Swapping side chains on a minibinder for a polymer-forming cytoskeletal protein

The target is a polymer-forming cytoskeletal protein from Candidatus Pelagibacteraceae.

Target sequence: MVNKTKSVLVSDVKIKGNITEKESIIIDGEIEGNINAEIVETFENSFVKGNIKSKETVIGGKLKGNIDSDSVHIKKTADVDGAIKQKTLSIEEGSLLTIKTEIKK

Starting binder: QNASSIFSNMKLGESRSVELDGDTYTVSLEARPGGRVAVIIEQFDEDGEFLQEVNTVVPLARADEAAISMLRAVFGGDDLAEKLIELFRKLNQ

Structure prediction before any mutation:
């Protein structure tokens, strides 16, 4: 039995549209649209074009768009192009960042 | 020797701060397993209210490089990053 809800979009998934999850979502496919969840994690094969709104975001793949999260963690495999609105930003060495940061109140 | 270093002679758990354009920027190091450290940069407004934190975990030997890279990635607009880097280096002299 799973103790918490987690949705997983595998690497050959392609979605155009908005995704809303109550708890967490893991993305390793292509998404064009907005993602809303408590926890969003993207893996190295992901390509998200659009915006992420969450409490916690972990980026491991390619993102073109904006992130609005309390906590953002950028993994070394990530390639992020866009604006990040956050309170805490953790960056692993090796990531590619073309970003503008905005303070989240 | 003197250094163009941000963290030379800095003890773990210490912080050092500079002020620029009304905000306060603080750097610190926290121990992590395996001889690594968390390099932490915090920003506070003129009233001392927390604005944001940027951090990474690296071997201690690369703490300066990591701090410089984070400052450039996060605060690169209007030469802010370069001003902060220079202020932190001067503070460590």
């Amino acid at each position: 039995m799973v103790n918490k809800t987690k949705s997983v979009l595998v690497s050959d998934v392609k979605i155009k549209g908005n995704i809303t999850e109550k708890e967490s979502i893991i993305i390793d496919g292509e998404i064009e649209g907005n993602i809303n969840a408590e926890i969003v994690e993207t893996f190295e094969n992901s390509f998200v074009k659009g915006n992420i709104k969450s409490k916690e975001t972990v980026i491991g793949g390619k993102l073109k768009g904006n992130i609005d999260s309390d906590s953002v963690h950028i993994k070394k495999t990530a390639d992020v192009d866009g604006a990040i609105k956050q309170k805490t930003l953790s960056i692993e060495e090796g990531s590619l960042l073309t970003i503008k940061t905005e303070i989240k109140k | 020797q003197n250094a163009s270093s941000i963290f030379s002679n800095m003890k773990l758990g210490e912080s050092r701060s500079v002020e620029l354009d009304g905000d306060t920027y603080t750097v610190s190091l926290e121990a992590r397993p395996g001889g690594r450290v968390a390099v932490i940069i915090e920003q506070f407004d003129e009233d001392g209210e927390f604005l944001q934190e940027v951090n990474t975990v690296v071997p201690l030997a690369r703490a300066d490089e990591a701090a410089i890279s984070m400052l450039r990635a996060v605060f690169g607009g209007d030469d802010l990053a370069e001003k902060l880097i220079e202020l932190f280096r001067k503070l460590n002299q």

Every structure and binding effect here is a model's presumably reasonable guess, not a measurement.

The first candidate was A66->V, at a position in the binder's helix with no steady target contact. It underperformed badly in silico. The model could not place the binder reliably, perhaps because branched valine suits a helix less well than alanine.

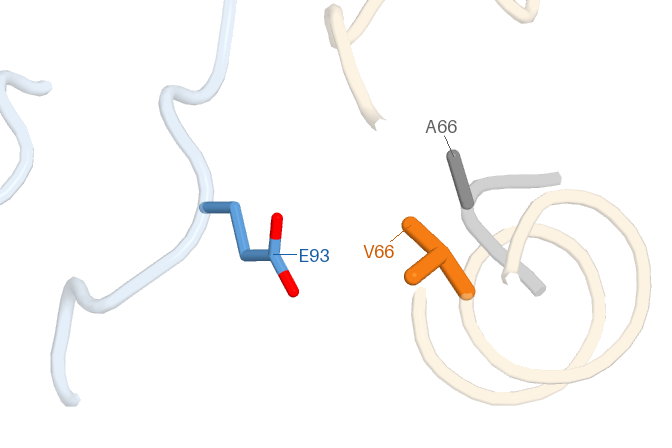
A66->V near target E93, with the old side chain gray, the new one orange and target residues blue. Throughout, dashed lines are the polar contacts of just the one model drawn; the text counts only contacts that most of the models share.

Next came F50->Y/E53->M. The binder's loop residue F50 grazed target K87, while E53, on its fourth strand, made backbone hydrogen bonds with target K87 and L89 and rested against T88. Predicted binding was much weaker, with no dependable pose. Methionine can make the same backbone bonds, so the lost charge or the tyrosine's added hydroxyl may have mattered.

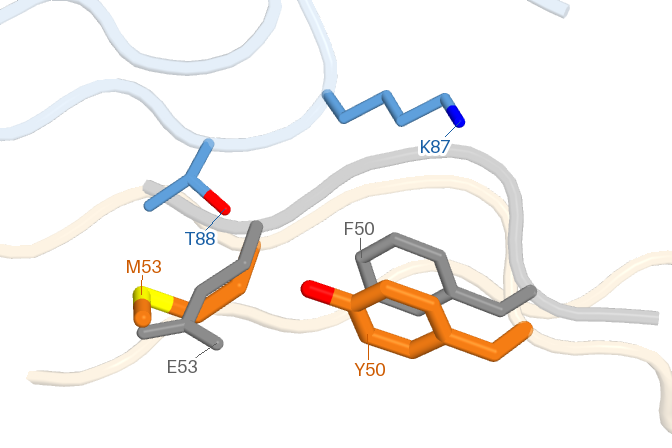
F50->Y/E53->M beside target K87 and T88.

L51->W/V54->I/N55->G changed the same strand. L51 had touched target I103 and V54 target L89, while N55 paired its backbone with target L89 and I91 and hydrogen-bonded to S90. This candidate fell far behind in silico and had no clear placement. Glycine removes a side chain and loosens a strand, though the bulkier swaps could also be responsible.

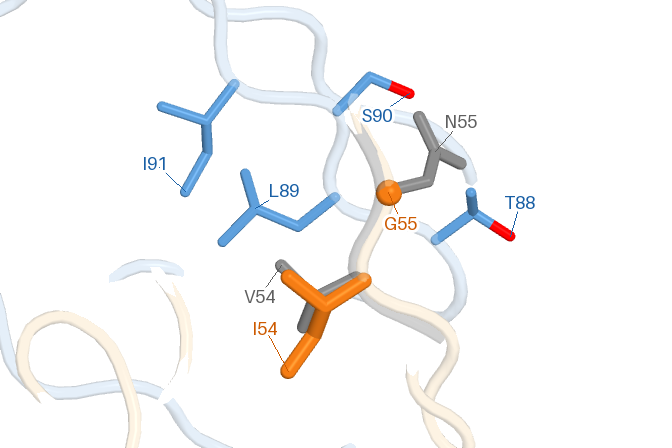
V54->I and N55->G overlaid on the earlier pose, with target T88, L89, S90 and I91.

V58->R replaced a small strand residue lying against target E93. Predicted binding weakened sharply, and the pose became uncertain. Arginine might seem a natural partner for glutamate, but the binder's R62 already formed that salt bridge, and another long, positive side chain may have crowded it.

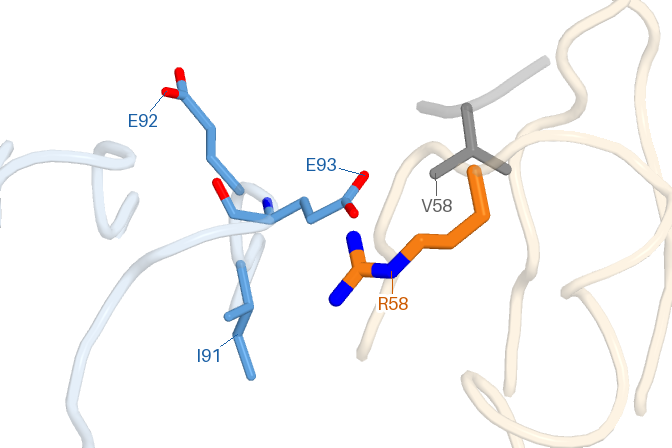
V58->R with target I91, E92 and E93.

Q52->Y changed a strand glutamine that hydrogen-bonded to target Q86 and touched K87 and I103. It underperformed by a wide margin in silico, leaving no trustworthy pose. A rigid ring probably could not reproduce the reach and bonding of the flexible amide.

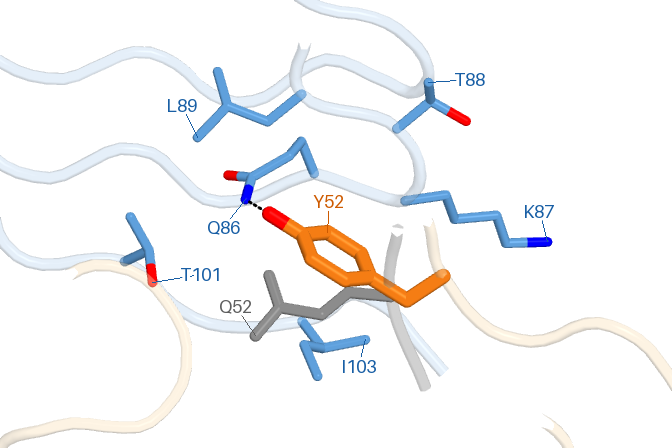
Q52->Y among target Q86, K87, T101 and I103.

Q1->N/S69->N altered the binder's N-terminus and helix, at positions without steady target contacts. The pair outperformed the starting design in silico and became the reference, the design to build on and beat. Neither asparagine engaged the target, so contacts do not explain the gain.

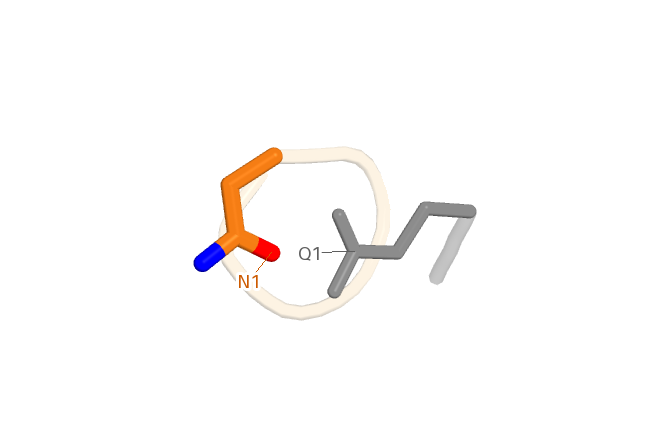
Q1->N, with the old binder overlaid on the new pose and no target residue close enough to show.

In E53->W/N55->L/V58->D, the old residues were those pairing with the target's K87 to I91 stretch and touching its E93. Predicted binding was far weaker, and no convincing complex emerged. Leucine cannot hydrogen-bond to target S90 through its side chain, and aspartate could repel target E93, but neither effect was isolated from the tryptophan's.

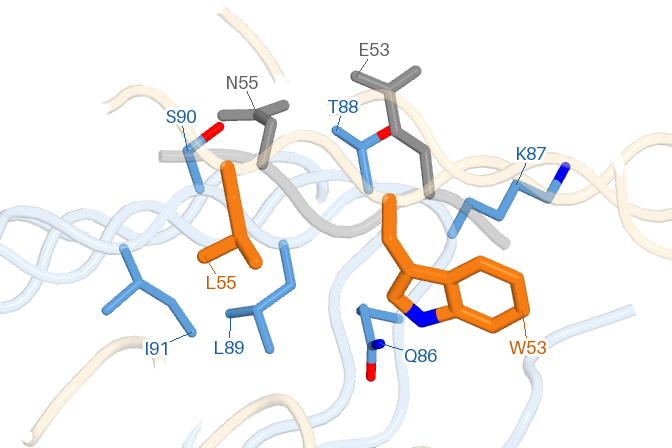
E53->W and N55->L overlaid on the earlier pose, along target Q86 to I91.

R16->K/T26->V/A73->I combined swaps on the binder's first and second strands, which lacked steady target contact there, with one at a helix alanine that just brushed target I99. Predicted binding was stronger, making this the new reference. I73 lay against target I91 and I99, while K16 and V26 stayed out of the interface. Better filling of a hydrophobic patch is a plausible reason, although the other swaps may have contributed.

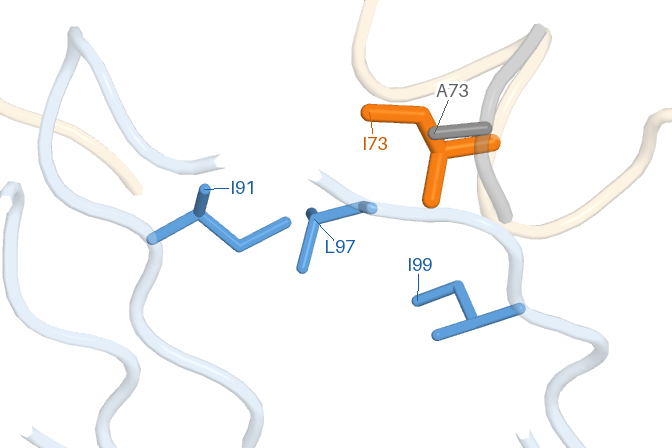
A73->I facing target I91, L97 and I99.

L51->E/I73->W then changed that isoleucine along with the leucine touching target I103. The candidate heavily underperformed the reference in silico. W73 reached target L97 as well as I91 and I99, and E51 still met I103. A charge against that hydrophobic residue may have been costly, or tryptophan may have been too bulky.

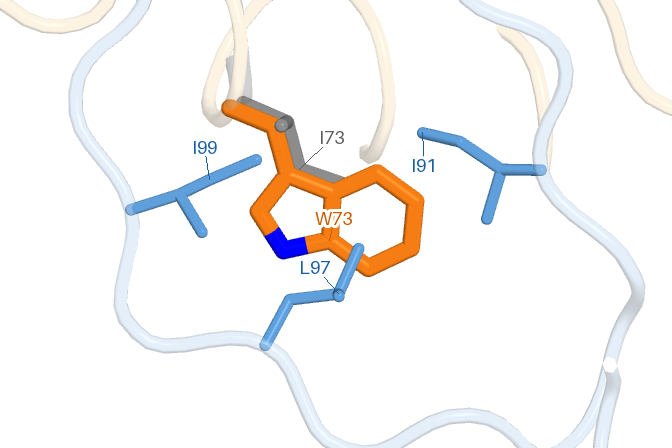
I73->W with target I91, L97 and I99.

V74->I lengthened a helix residue that touched target T101 and bonded to it through the backbone. It outperformed the reference in silico and took its place. I74 kept the bond but not the packing, the binder's Q52 gained a hydrogen bond to target T101, and I73 lost contact with target I91. The extra carbon may have helped indirectly, by shifting how the binder sat.

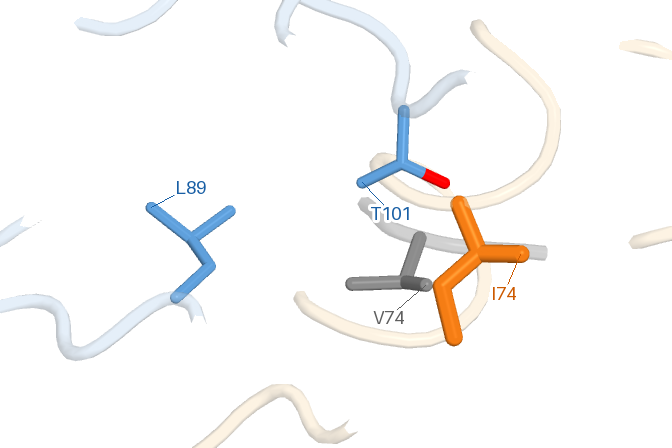
V74->I near target L89 and T101.

I73->F followed, where isoleucine now touched target I99 and shared a backbone bond with T101. Predicted binding dropped steeply. F73 contacted target L97 and I99, and I74 leaned on target T101, but the bonds from binder positions 73 and 52 to T101 disappeared, as did a contact between binder F50 and target K87. In these surroundings, the ring seems to have disturbed the fit.

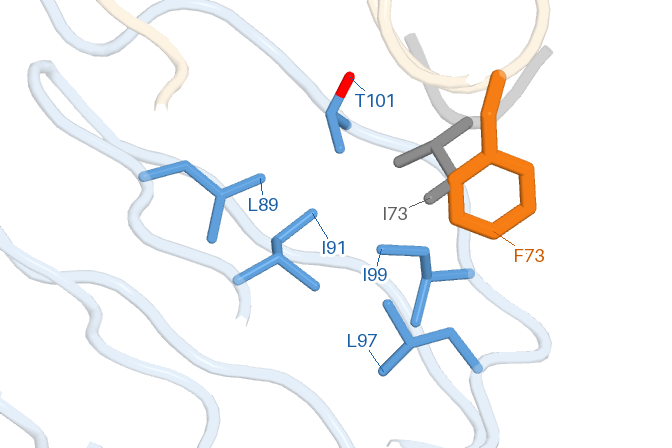
I73->F with target L89, I91, L97, I99 and T101.

L51->S/I74->T put small polar residues in place of the leucine against target I103 and the isoleucine whose backbone bonded to target T101. It fared much worse in silico, with no settled pose. Losing hydrophobic bulk at either site could account for that.

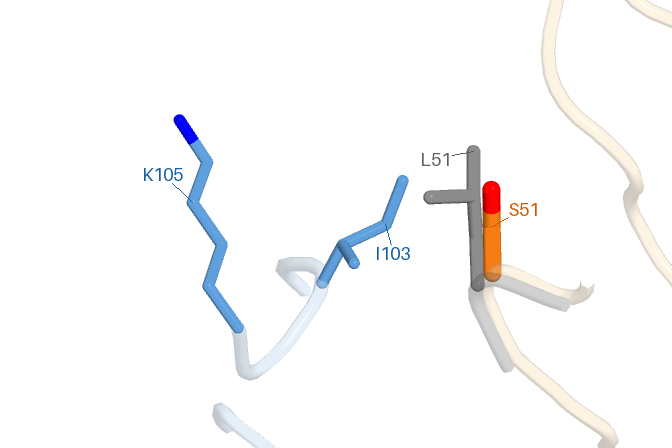
L51->S near target I103 and K105.

L51->F/Q52->T/N55->Q returned to the fourth strand. L51 touched target I103, Q52 bonded to target Q86 and T101, and N55 held target L89, S90 and I91. Predicted binding was far weaker and the placement unreliable. Threonine may be too short to span Q52's partners and glutamine too long for target S90, with the phenylalanine's part unknown.

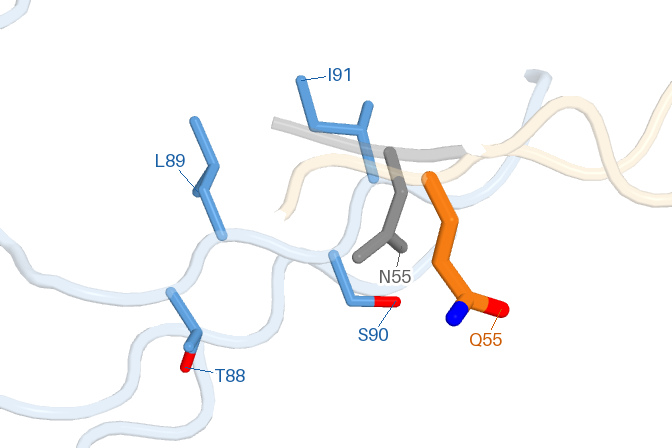
N55->Q beside target T88, L89, S90 and I91.

N55->H changed only the asparagine paired with target L89 and I91 and bonded to S90. It underperformed markedly in silico. Histidine kept all those contacts, yet binder Q52 and I74 lost their bonds to target T101, though I74 now touched it, and binder E53 came off target T88. The larger ring may have nudged the whole interface.

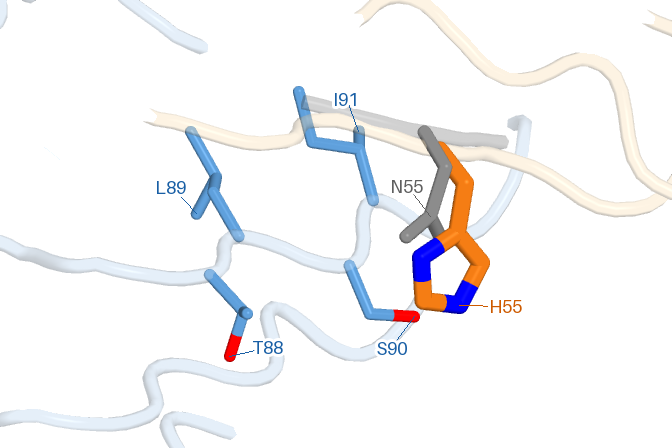
N55->H with target T88, L89, S90 and I91.

F50->L/L51->F/Q52->R replaced the residues contacting target K87, I103, and Q86 and T101, respectively. Predicted binding was much weaker here, and the model found no firm pose. Arginine cannot accept hydrogen bonds as glutamine does and might be repelled by target K87, though the altered packing could matter too.

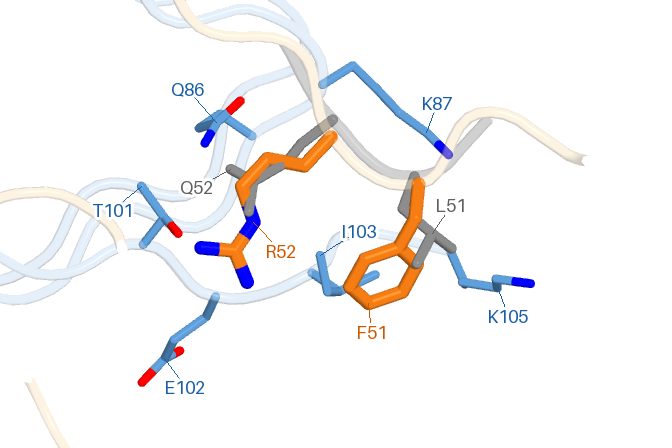
L51->F and Q52->R overlaid on the earlier pose, with target Q86, K87, T101 and I103.

K16->R/I73->F/F75->M restored an arginine away from the interface and changed the helix, where I73 met target I99 and T101 and F75 skimmed target K100. This candidate outperformed the reference in silico and replaced it. F73 covered target I91, L97 and I99 and kept the backbone bond with T101, although I74 lost its own. Neither R16 nor M75 made steady target contact. Since I73->F alone had lost badly, its companions evidently mattered, perhaps because flexible methionine let the nearby ring settle.

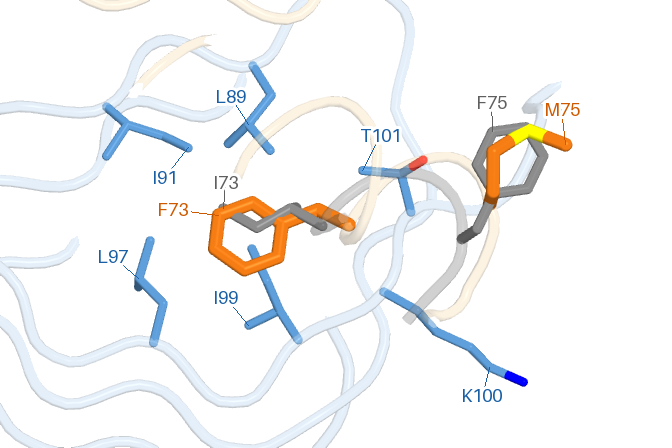
I73->F and F75->M with target I91, L97, I99, K100 and T101.

That design was the best overall, with far stronger predicted binding than the start and a confidently modelled interface. It carried Q1->N/T26->V/S69->N/A73->F/V74->I/F75->M.

Final binder: NNASSIFSNMKLGESRSVELDGDTYVVSLEARPGGRVAVIIEQFDEDGEFLQEVNTVVPLARADEAAINMLRFIMGGDDLAEKLIELFRKLNQ

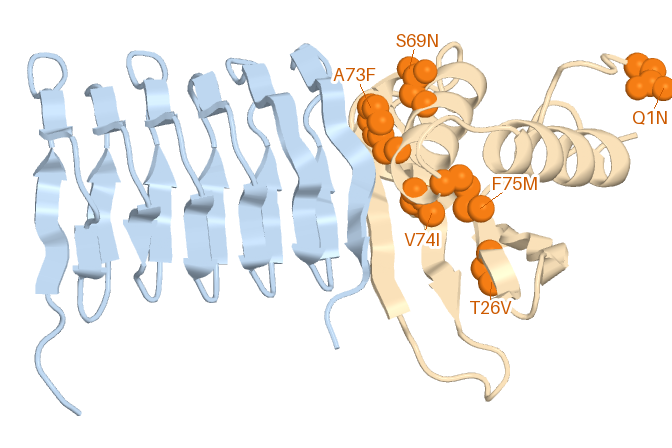
The final complex, with the target pale blue, the binder pale orange and side chains that differ from the start as orange spheres.

For this target, the predictions favor a binder strand that pairs with the target's K87, L89 and I91 backbone through E53 and N55, extended by a hydrogen bond from T56 to I91. They favor amides at binder positions 52 and 55, with glutamine reaching target Q86 and T101 and compact asparagine meeting S90. Around these, hydrophobic F50, L51, V54 and V58 rest on target K87, I103, L89 and E93, and R62 supplies a salt bridge to E93.

On the binder's helix, the predictions favor isoleucine at 74 and a sizeable hydrophobic residue at 73 against target I91, L97 and I99, with phenylalanine paying off only alongside M75 and R16. They argue against rings at 52 or 55, arginine at 58, valine at 66 and, less certainly, polar residues at 51 or 74. Every candidate that altered binder positions 50 to 58 underperformed in silico, and an added contact was no guarantee of stronger predicted binding.